# Mutating a minibinder against a Streptomyces adhesin-like protein

The target was an outer membrane adhesin-like protein from Streptomyces, possibly a single domain of it. The site lay mostly on beta strands, mixing aromatic and small side chains with several basic ones.

Target sequence: MNHLLCAGRAVGTEEHSPGVTHAALYSSVAPFSGVAPGDVVQLALSVAVENAPFGYAYVQEKYFADAAEILAIQDVEYFPKQRWYRVRAEPGQNGVGFLSVRVKQPKKKEPRLRPHIAVAVPGRESRKMVRTASLRDRSLLIRTMFAPGLRIVTAPGVPGMADALGTLATLAPGSRPVSVSQPRSGTAGLGQDGRIGYEPRPGFTGYDRFEYTVATPDGGQVTAPVNVYVGALDDRPGVFPEHQLTTDFQPWQWSELTGAMPWPGPVTPQNG

Starting minibinder, 77 residues: MKKVIFDYQFKKASTFDEFINLEEDDYYHELISILFDDIDKIEKQYDVDEITSTNLDFYEKDGKLYVRVETDVILAN

A model of the two together, with the target as the first chain:
């Protein structure tokens, strides 16, 4: 599911039928629902233009730099001096570009992932006119003192594992895993070595989910998801095992790795 | 809702005549850079929940070209 994170619009200066570019930035995670360090968020920048030869939308890399690491890009033009990502549209041919980002451990209290966008339209007579840009920006909250989400990728009938303690040593030092809940389509356990094991139910393929509980250095406890994929990995060597599942899984991450998924439209998410 | 206004010098042109004759990338790249710098400046001064609109007005002053950026914001509580 694509959630609108922010939108922008640029309107030309012509009195009649002015050029209009509009853009929307979509997220795989709903605004204000929160994300944890280590979560992967997919972003889609969609651009459309009317009554002008082209339109542009931009997102700046630095809006991710303190909050997220860019893992992958698709169908965006990168400008290394400006550190921008640009998507172009032409009349009747919408532009859509993708960025996958991994949330970093926050350094501030109540940090946010708030990617701003800018939108441009040329004037019909001048082609050099940018008159207005309207932005509506929202944010994903980055939770502090959260345990990172974990991922297990395995095959039917094959137990899988996540190194919860190792992940915590990197992303939340001093924290330790203490328990797990039970998934719907398998069984899960926490080993004394701090690893979380998952065993799929016989015949199961698809996605599963449970939670693990983490003891923090301050004496508190937090829970975080463990997202599971069980599939035919032996036939698909390009499946990316580091993919973390959110509640709004977006299968187009698989197309980046395998080439098997078609390009999704800006308003038609691929079912996972 | 709060309106935040900042003025920036547009450096690639000093007059409207120079401005309309700019190469496309010089025009868009400087303008977009100004917009992103404006967002940074706003975020440093205010705890912003949402930017709801941005408007631009160009003017000449003292042999230089400027852009006024007017931004409507919703502040966090």
């Amino acid at each position: 599911m694509n959630h609108l994170l922010c939108a922008g619009r640029a309107v030309g200066t012509e009195e009649h039928s002015p050029g209009v570019t509009h853009a929307a930035l979509y997220s795989s995670v709903a605004p204000f629902s929160g994300v944890a360090p280590g979560d992967v968020v997919q972003l889609a920048l969609s651009v459309a233009v009317e009554n002008a030869p082209f339109g542009y939308a931009y997102v700046q890399e630095k809006y991710f730099a303190d909050a997220a690491e860019i893992l992958a890009i698709q169908d965006v033009e990168y400008f290394p001096k400006q550190r921008w990502y640009r998507v172009r549209a032409e009349p009747g041919q919408n532009g859509v570009g993708f960025l996958s980002v991994r949330v970093k451990q926050p350094k501030k209290k109540e940090p946010r992932l708030r990617p701003h966008i800018a939108v441009a339209v040329p004037g019909r007579e001048s082609r050099k006119m940018v008159r207005t840009a309207s932005l509506r920006d929202r944010s994903l909250l980055i939770r502090t003192m959260f345990a990172p989400g974990l991922r297990i990728v395995t095959a039917p009938g094959v137990p899988g594992m996540a190194d919860a303690l190792g992940t915590l040593a990197t992303l939340a030092p001093g924290s330790r895993p203490v328990s797990v809940s039970q998934p719907r389509s398998g069984t899960a356990g926490l080993g004394q070595d701090g690893r979380i094991g998952y065993e799929p139910r016989p015949g199961f393929t698809g996605y599963d989910r449970f939670e693990y509980t983490v003891a923090t250095p301050d004496g508190g406890q937090v829970t975080a998801p463990v997202n599971v994929y069980v599939g035919a990995l032996d036939d698909r060597p390009g499946v990316f095992p580091e993919h973390q599942l959110t509640t709004d899984f977006q299968p187009w991450q698989w197309s980046e790795l395998t080439g098997a998924m078609p390009w999704p439209g800006p308003v038609t998410p691929q079912n996972g | 809702m709060k309106k935040v206004i900042f003025d920036y010098q547009f450096k690639k042109a000093s007059t409207f005549d120079e401005f309309i004759n700019l190469e496309e990338d010089d025009y868009y790249h400087e303008l977009i850079s100004i917009l992103f710098d404006d967002i940074d400046k706003i975020e440093k001064q205010y705890d912003v929940d949402e930017i709801t609109s941005t408007n631009l007005d160009f003017y000449e002053k003292d042999g230089k070209l400027y852009v006024r950026v007017e931004t409507d914001v919703i502040l966090a509580n």

At the start, the binder met the target mainly through its second helix, with a backbone link from its second strand. All structures and binding effects described here were predicted by computation, not measured. Each mutant was compared with its parent, the best design up to that point.

## Y27W

Y27W, in the second helix, was predicted to destabilize the complex and was dropped. The tyrosine had rested against target K128, M129 and V130, hydrogen bonding to the backbone there. The mutant could not be placed reliably, so poor accommodation of the larger ring was only a guess.

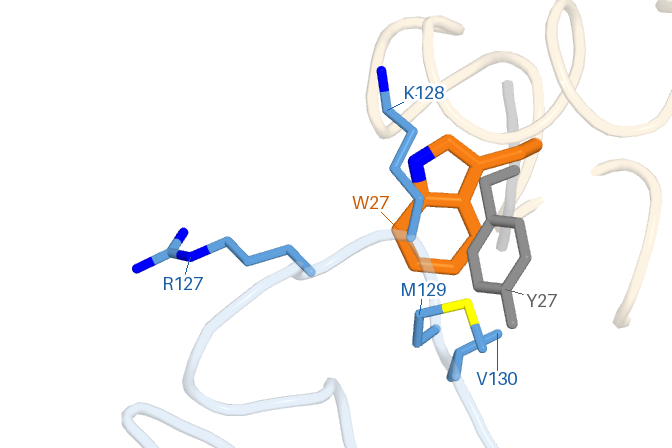
Y27W beside target R127 through V130, with the old side chain gray, the new one orange and target residues blue. Throughout, dashed lines are the polar contacts of just the one model drawn; a bond that most other predictions lack is treated as absent in the text.

## I20L, L35I and E50S

Together, I20L, L35I and E50S were computed to be favorable, and this mutant became the parent. In the first helix, binder L20 formed a backbone hydrogen bond with target K128, which isoleucine had only grazed. In the second, I35 reached target T132, whereas leucine had lacked a steady partner. Strand position 50 stayed peripheral, shifting from target R136 and D137 toward S134 and L135. Either new interaction might have helped, but no mutation was tested alone.

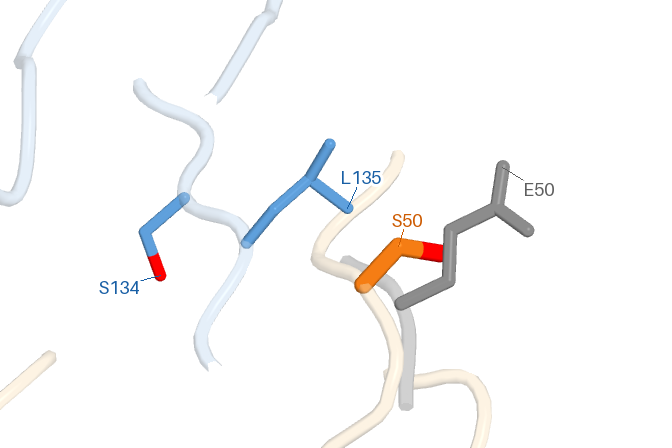
E50S near target S134 and L135, with the old binder laid onto the new pose.

## F36N, D40V and N55E

The predicted effect of F36N, D40V and N55E was strongly negative, and the parent stayed. Binder F36 had nestled among target Y58, Q60, W84 and A118, D40 had formed a salt bridge with target K62, and strand residue N55 had hydrogen bonded to target R131. No dependable pose emerged, but losing both an aromatic anchor and a charge pair was a plausible cause.

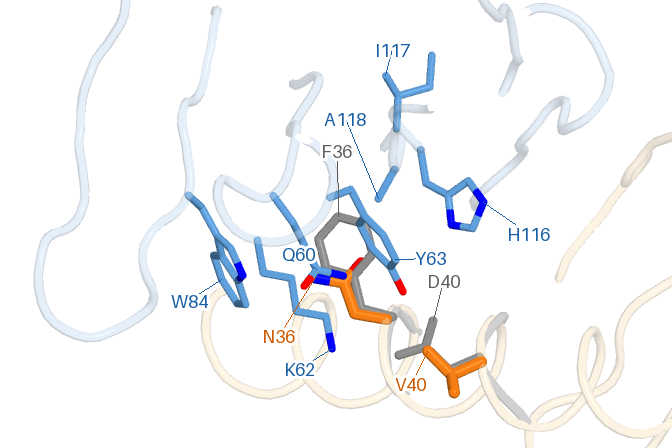
F36N and D40V laid onto the parent's pose, near target Q60, K62, W84 and A118.

## F36V, D40Y and E43N

F36V, D40Y and E43N, all in the second helix, were computed to be highly unfavorable and were discarded. They removed the same ring and acid, and shortened the side chain that had hydrogen bonded to target H116. This pose was also uncertain. Valine may have been too small to replace phenylalanine, though the accompanying mutations prevented a firm conclusion.

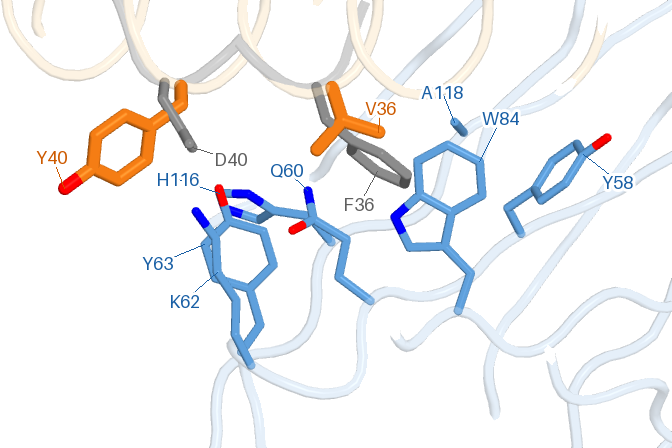
F36V and D40Y laid onto the parent's pose, near target Y58, K62, W84 and H116.

## Y27F

Y27F was predicted to stabilize the complex and was carried forward. In the parent, the tyrosine had touched target R127 and K128 and hydrogen bonded to the R127 backbone. Phenylalanine gave up that bond and lay against target K128 and V130, while binder L20 and L22 gained contacts with K128. Removing the hydroxyl probably let the ring settle better against the valine and the lysine's nonpolar stem.

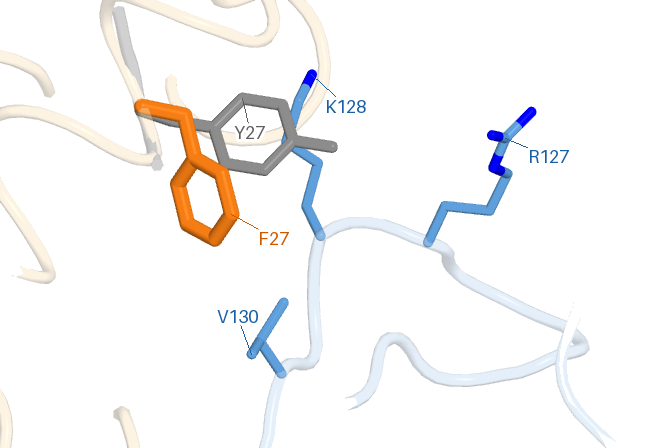
Y27F with target R127, K128 and V130.

## H29R, D40H and D49N

H29R, D40H and D49N had a negative predicted effect and were not kept. Binder H29, in the second helix, had contacted target F79, Q82 and W84, but arginine retained only Q82. H40 traded the salt bridge for packing against target K62 and Y63 and a backbone bond to Y63, while strand residue N49 gained a backbone bond to target R114. These additions apparently did not repay the lost ring packing and charge pairing.

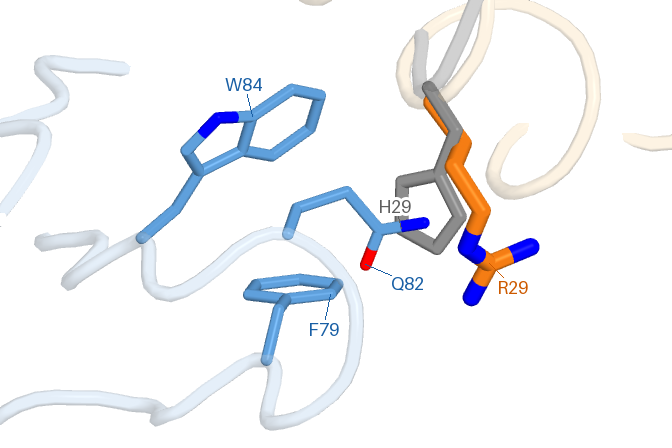
H29R with target F79, Q82 and W84.

## V48P

V48P, in the loop before the second strand, was predicted to destabilize the complex greatly, so valine stayed. Its backbone hydrogen bond to target R136 gave way to simple packing, and distant binder residues L20 and L22 lost their bonds to target K128. Proline lacks an amide hydrogen and restricts the backbone, which may have changed how the whole binder sat.

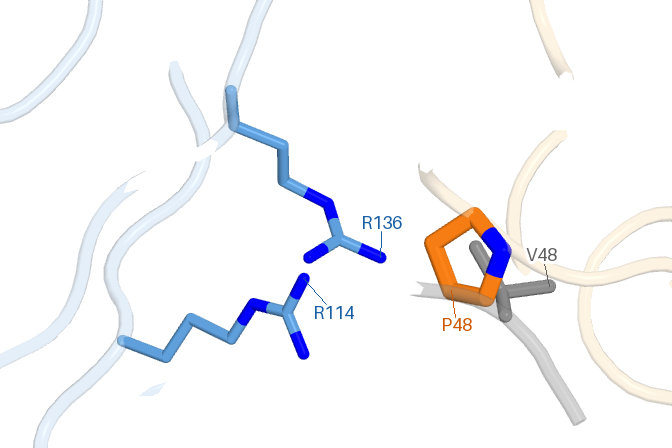
V48P with target R114 and R136.

## L20Y, V48W and T54H

The combination of L20Y, V48W and T54H was computed to be highly favorable and became the parent. Where valine had bonded to target R136, binder W48 spread across R136, D137 and R138 and made a backbone hydrogen bond to R138. Y20 preserved the contacts with target K128, and H54 those with target A133. Elsewhere, binder F19 gained a backbone bond to target K128, and binder Y28 and L31 reached target A120 and T132, respectively. A broad indole suits arginine side chains, making W48 a plausible contributor, although its share was not isolated.

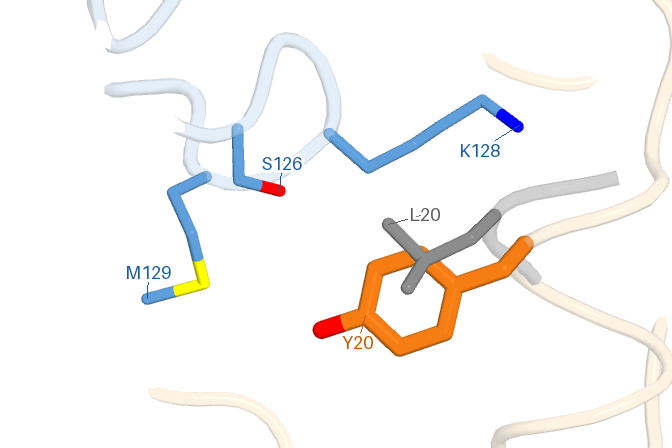
L20Y with target S126, K128 and M129.

## I35Y, E43D and W48Q

For I35Y, E43D and W48Q, the predicted effect was large and negative, leaving the parent in place. Binder Y35 contacted target A118 and V130 instead of S134. The shorter D43 lost the salt bridge that glutamate made with target R136 in this parent, and Q48 held none of tryptophan's contacts. The binder also shifted, perhaps to fit the bulky tyrosine, and its F19 and Y20 lost their bonds to target K128.

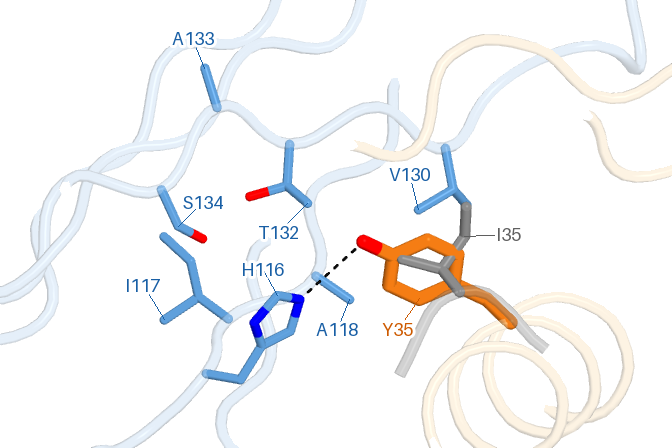
I35Y amid target residues including A118, V130, T132 and S134.

## H29S, E43W and I51E

H29S, E43W and I51E were predicted to destabilize the complex severely and were rejected. Binder S29 only brushed target W84, leaving histidine's aromatic patch largely vacant. W43 lay against target R114 and H116 but had no charge to pair with R136. E51 lost isoleucine's backbone pairing with target R136, and the pose moved. Disturbing both helix and strand probably accounted for the size of the effect.

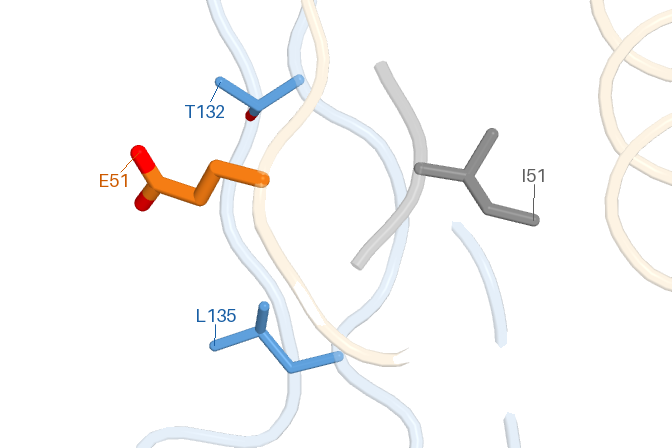
I51E near target T132 and L135, with the old binder laid onto the new pose.

## F27L, I39V and I51K

The mutant carrying F27L, I39V and I51K was computed to be very unfavorable and was set aside. Binder L27 did not maintain the ring's contacts with target K128 and V130. Helix residue I39 had covered target S134, L135 and R136, whereas valine scarcely reached the surface. K51 lost the backbone pairing with target R136. Smaller side chains likely left gaps, and lysine may have been poorly suited to that basic neighborhood.

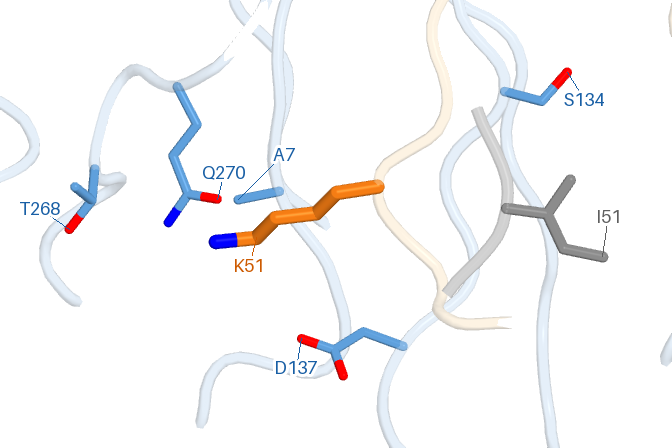
I51K near target A7, S134, D137 and T268, with the old binder laid onto the new pose.

## W48V, S50E and H54T

W48V, S50E and H54T restored the starting residues at these positions, with a strongly negative predicted effect, so the parent was retained. Binder V48 had no lasting contact in place of tryptophan's hold on target R136 through R138. T54 lost the packing against target A133, and position 50 remained marginal. Because binder Y20 was still present, it seemed insufficient by itself to sustain the earlier gain.

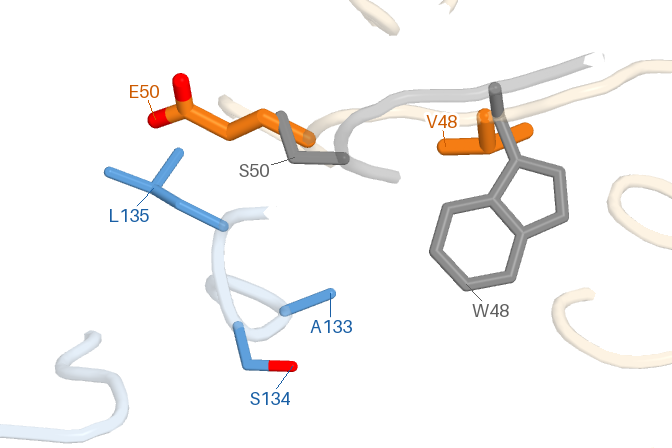
W48V and S50E with target A133, S134 and L135, the old binder laid onto the new pose.

## L22F, E43R and L56F

L22F, E43R and L56F were predicted to destabilize the complex markedly and were not adopted. Binder loop residue F22 kept the backbone bond to target K128, and strand residue F56 packed against target R131 and T132, where leucine had hardly touched. R43 lost the salt bridge to target R136 and turned to Y63 and the R114 backbone as the pose shifted. Charge reversal near an arginine was a reasonable suspect, though not a proven one.

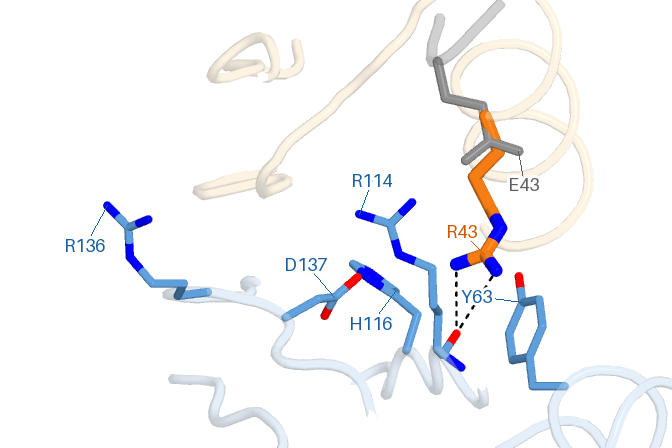
E43R with target Y63, R114, H116, R136 and D137.

## F27Y

F27Y was computed to be unfavorable, so phenylalanine remained. Tyrosine kept the packing against target K128 and V130 and added a hydrogen bond to the K128 backbone. However, despite some gains elsewhere, binder Y28, L31 and I32 lost contact with target A120, T132 and A118, respectively. Phenylalanine had now been preferred in two backgrounds, suggesting that accommodating the hydroxyl came at the expense of nearby packing.

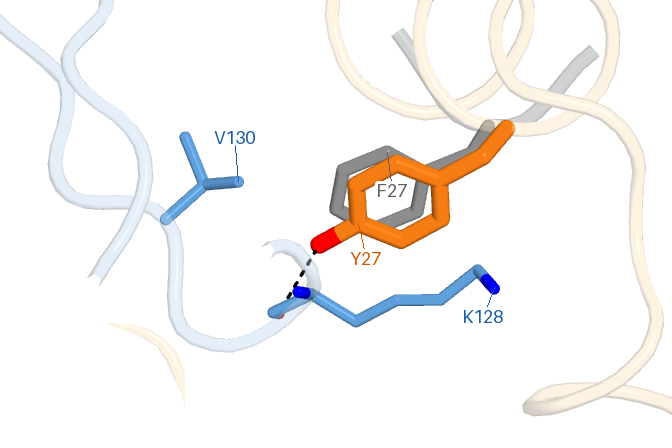
F27Y with target K128 and V130.

## D49Y, S53H and H54R

The predicted effect of D49Y, S53H and H54R, all in the second strand, was negative, and the parent stood. Binder D49 and S53 had paired backbone to backbone with target R138 and S134, and their replacements lost those bonds. R54 exchanged packing on target A133 for a hydrogen bond to S134. The bulkier side chains may have kept the strands from aligning closely.

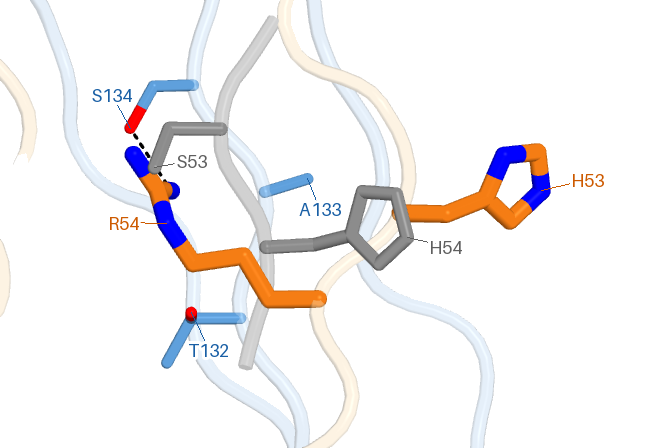
H54R and S53H with target T132, A133 and S134.

## The resulting design

The best design came from the L20Y, V48W and T54H mutant. Relative to the start it carried I20Y, Y27F, L35I, V48W, E50S and T54H, which together were predicted to stabilize the complex greatly, with a confidently modelled interface.

Final sequence: MKKVIFDYQFKKASTFDEFYNLEEDDFYHELISIIFDDIDKIEKQYDWDSITSHNLDFYEKDGKLYVRVETDVILAN

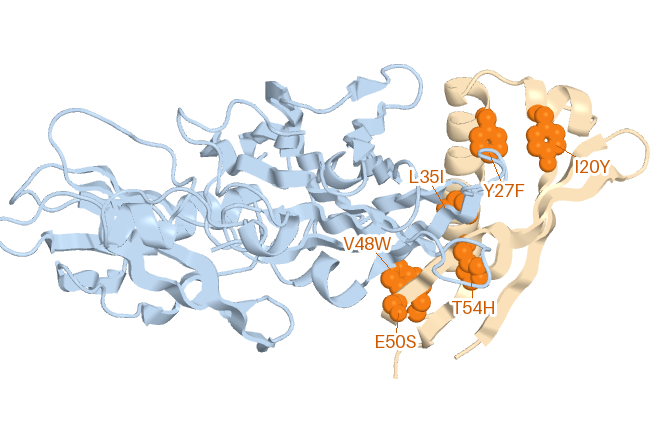
The whole final complex, with the target pale blue, the binder pale orange and side chains that differ from the start as orange spheres.

## What this target wants from a binder

The predictions favored a helix with a well-filled hydrophobic face. The clearest preference was phenylalanine at binder position 27, against target K128 and V130. Mostly from combined mutations, they also favored H29 and F36 around target W84, isoleucines at 35 and 39, and acidic D40 and E43 facing target K62 and R136. Binder Y28, L31 and I32 completed this face but were never varied.

Beside the helix, the favored design paired the backbone of binder residues 49, 51, 53 and 55 with target R138, R136, S134 and T132. A large aromatic at binder position 48 covered one end of this stretch, while the backbone of binder residues 19, 20 and 22 held target K128 beyond the other.

The predictions argued against proline at binder position 48 and tyrosine or tryptophan at 27. With less certainty about individual causes, they also disfavored shrinking the helix's packing residues, removing its acids at 40 and 43, placing a charge at 51, or crowding the paired strand.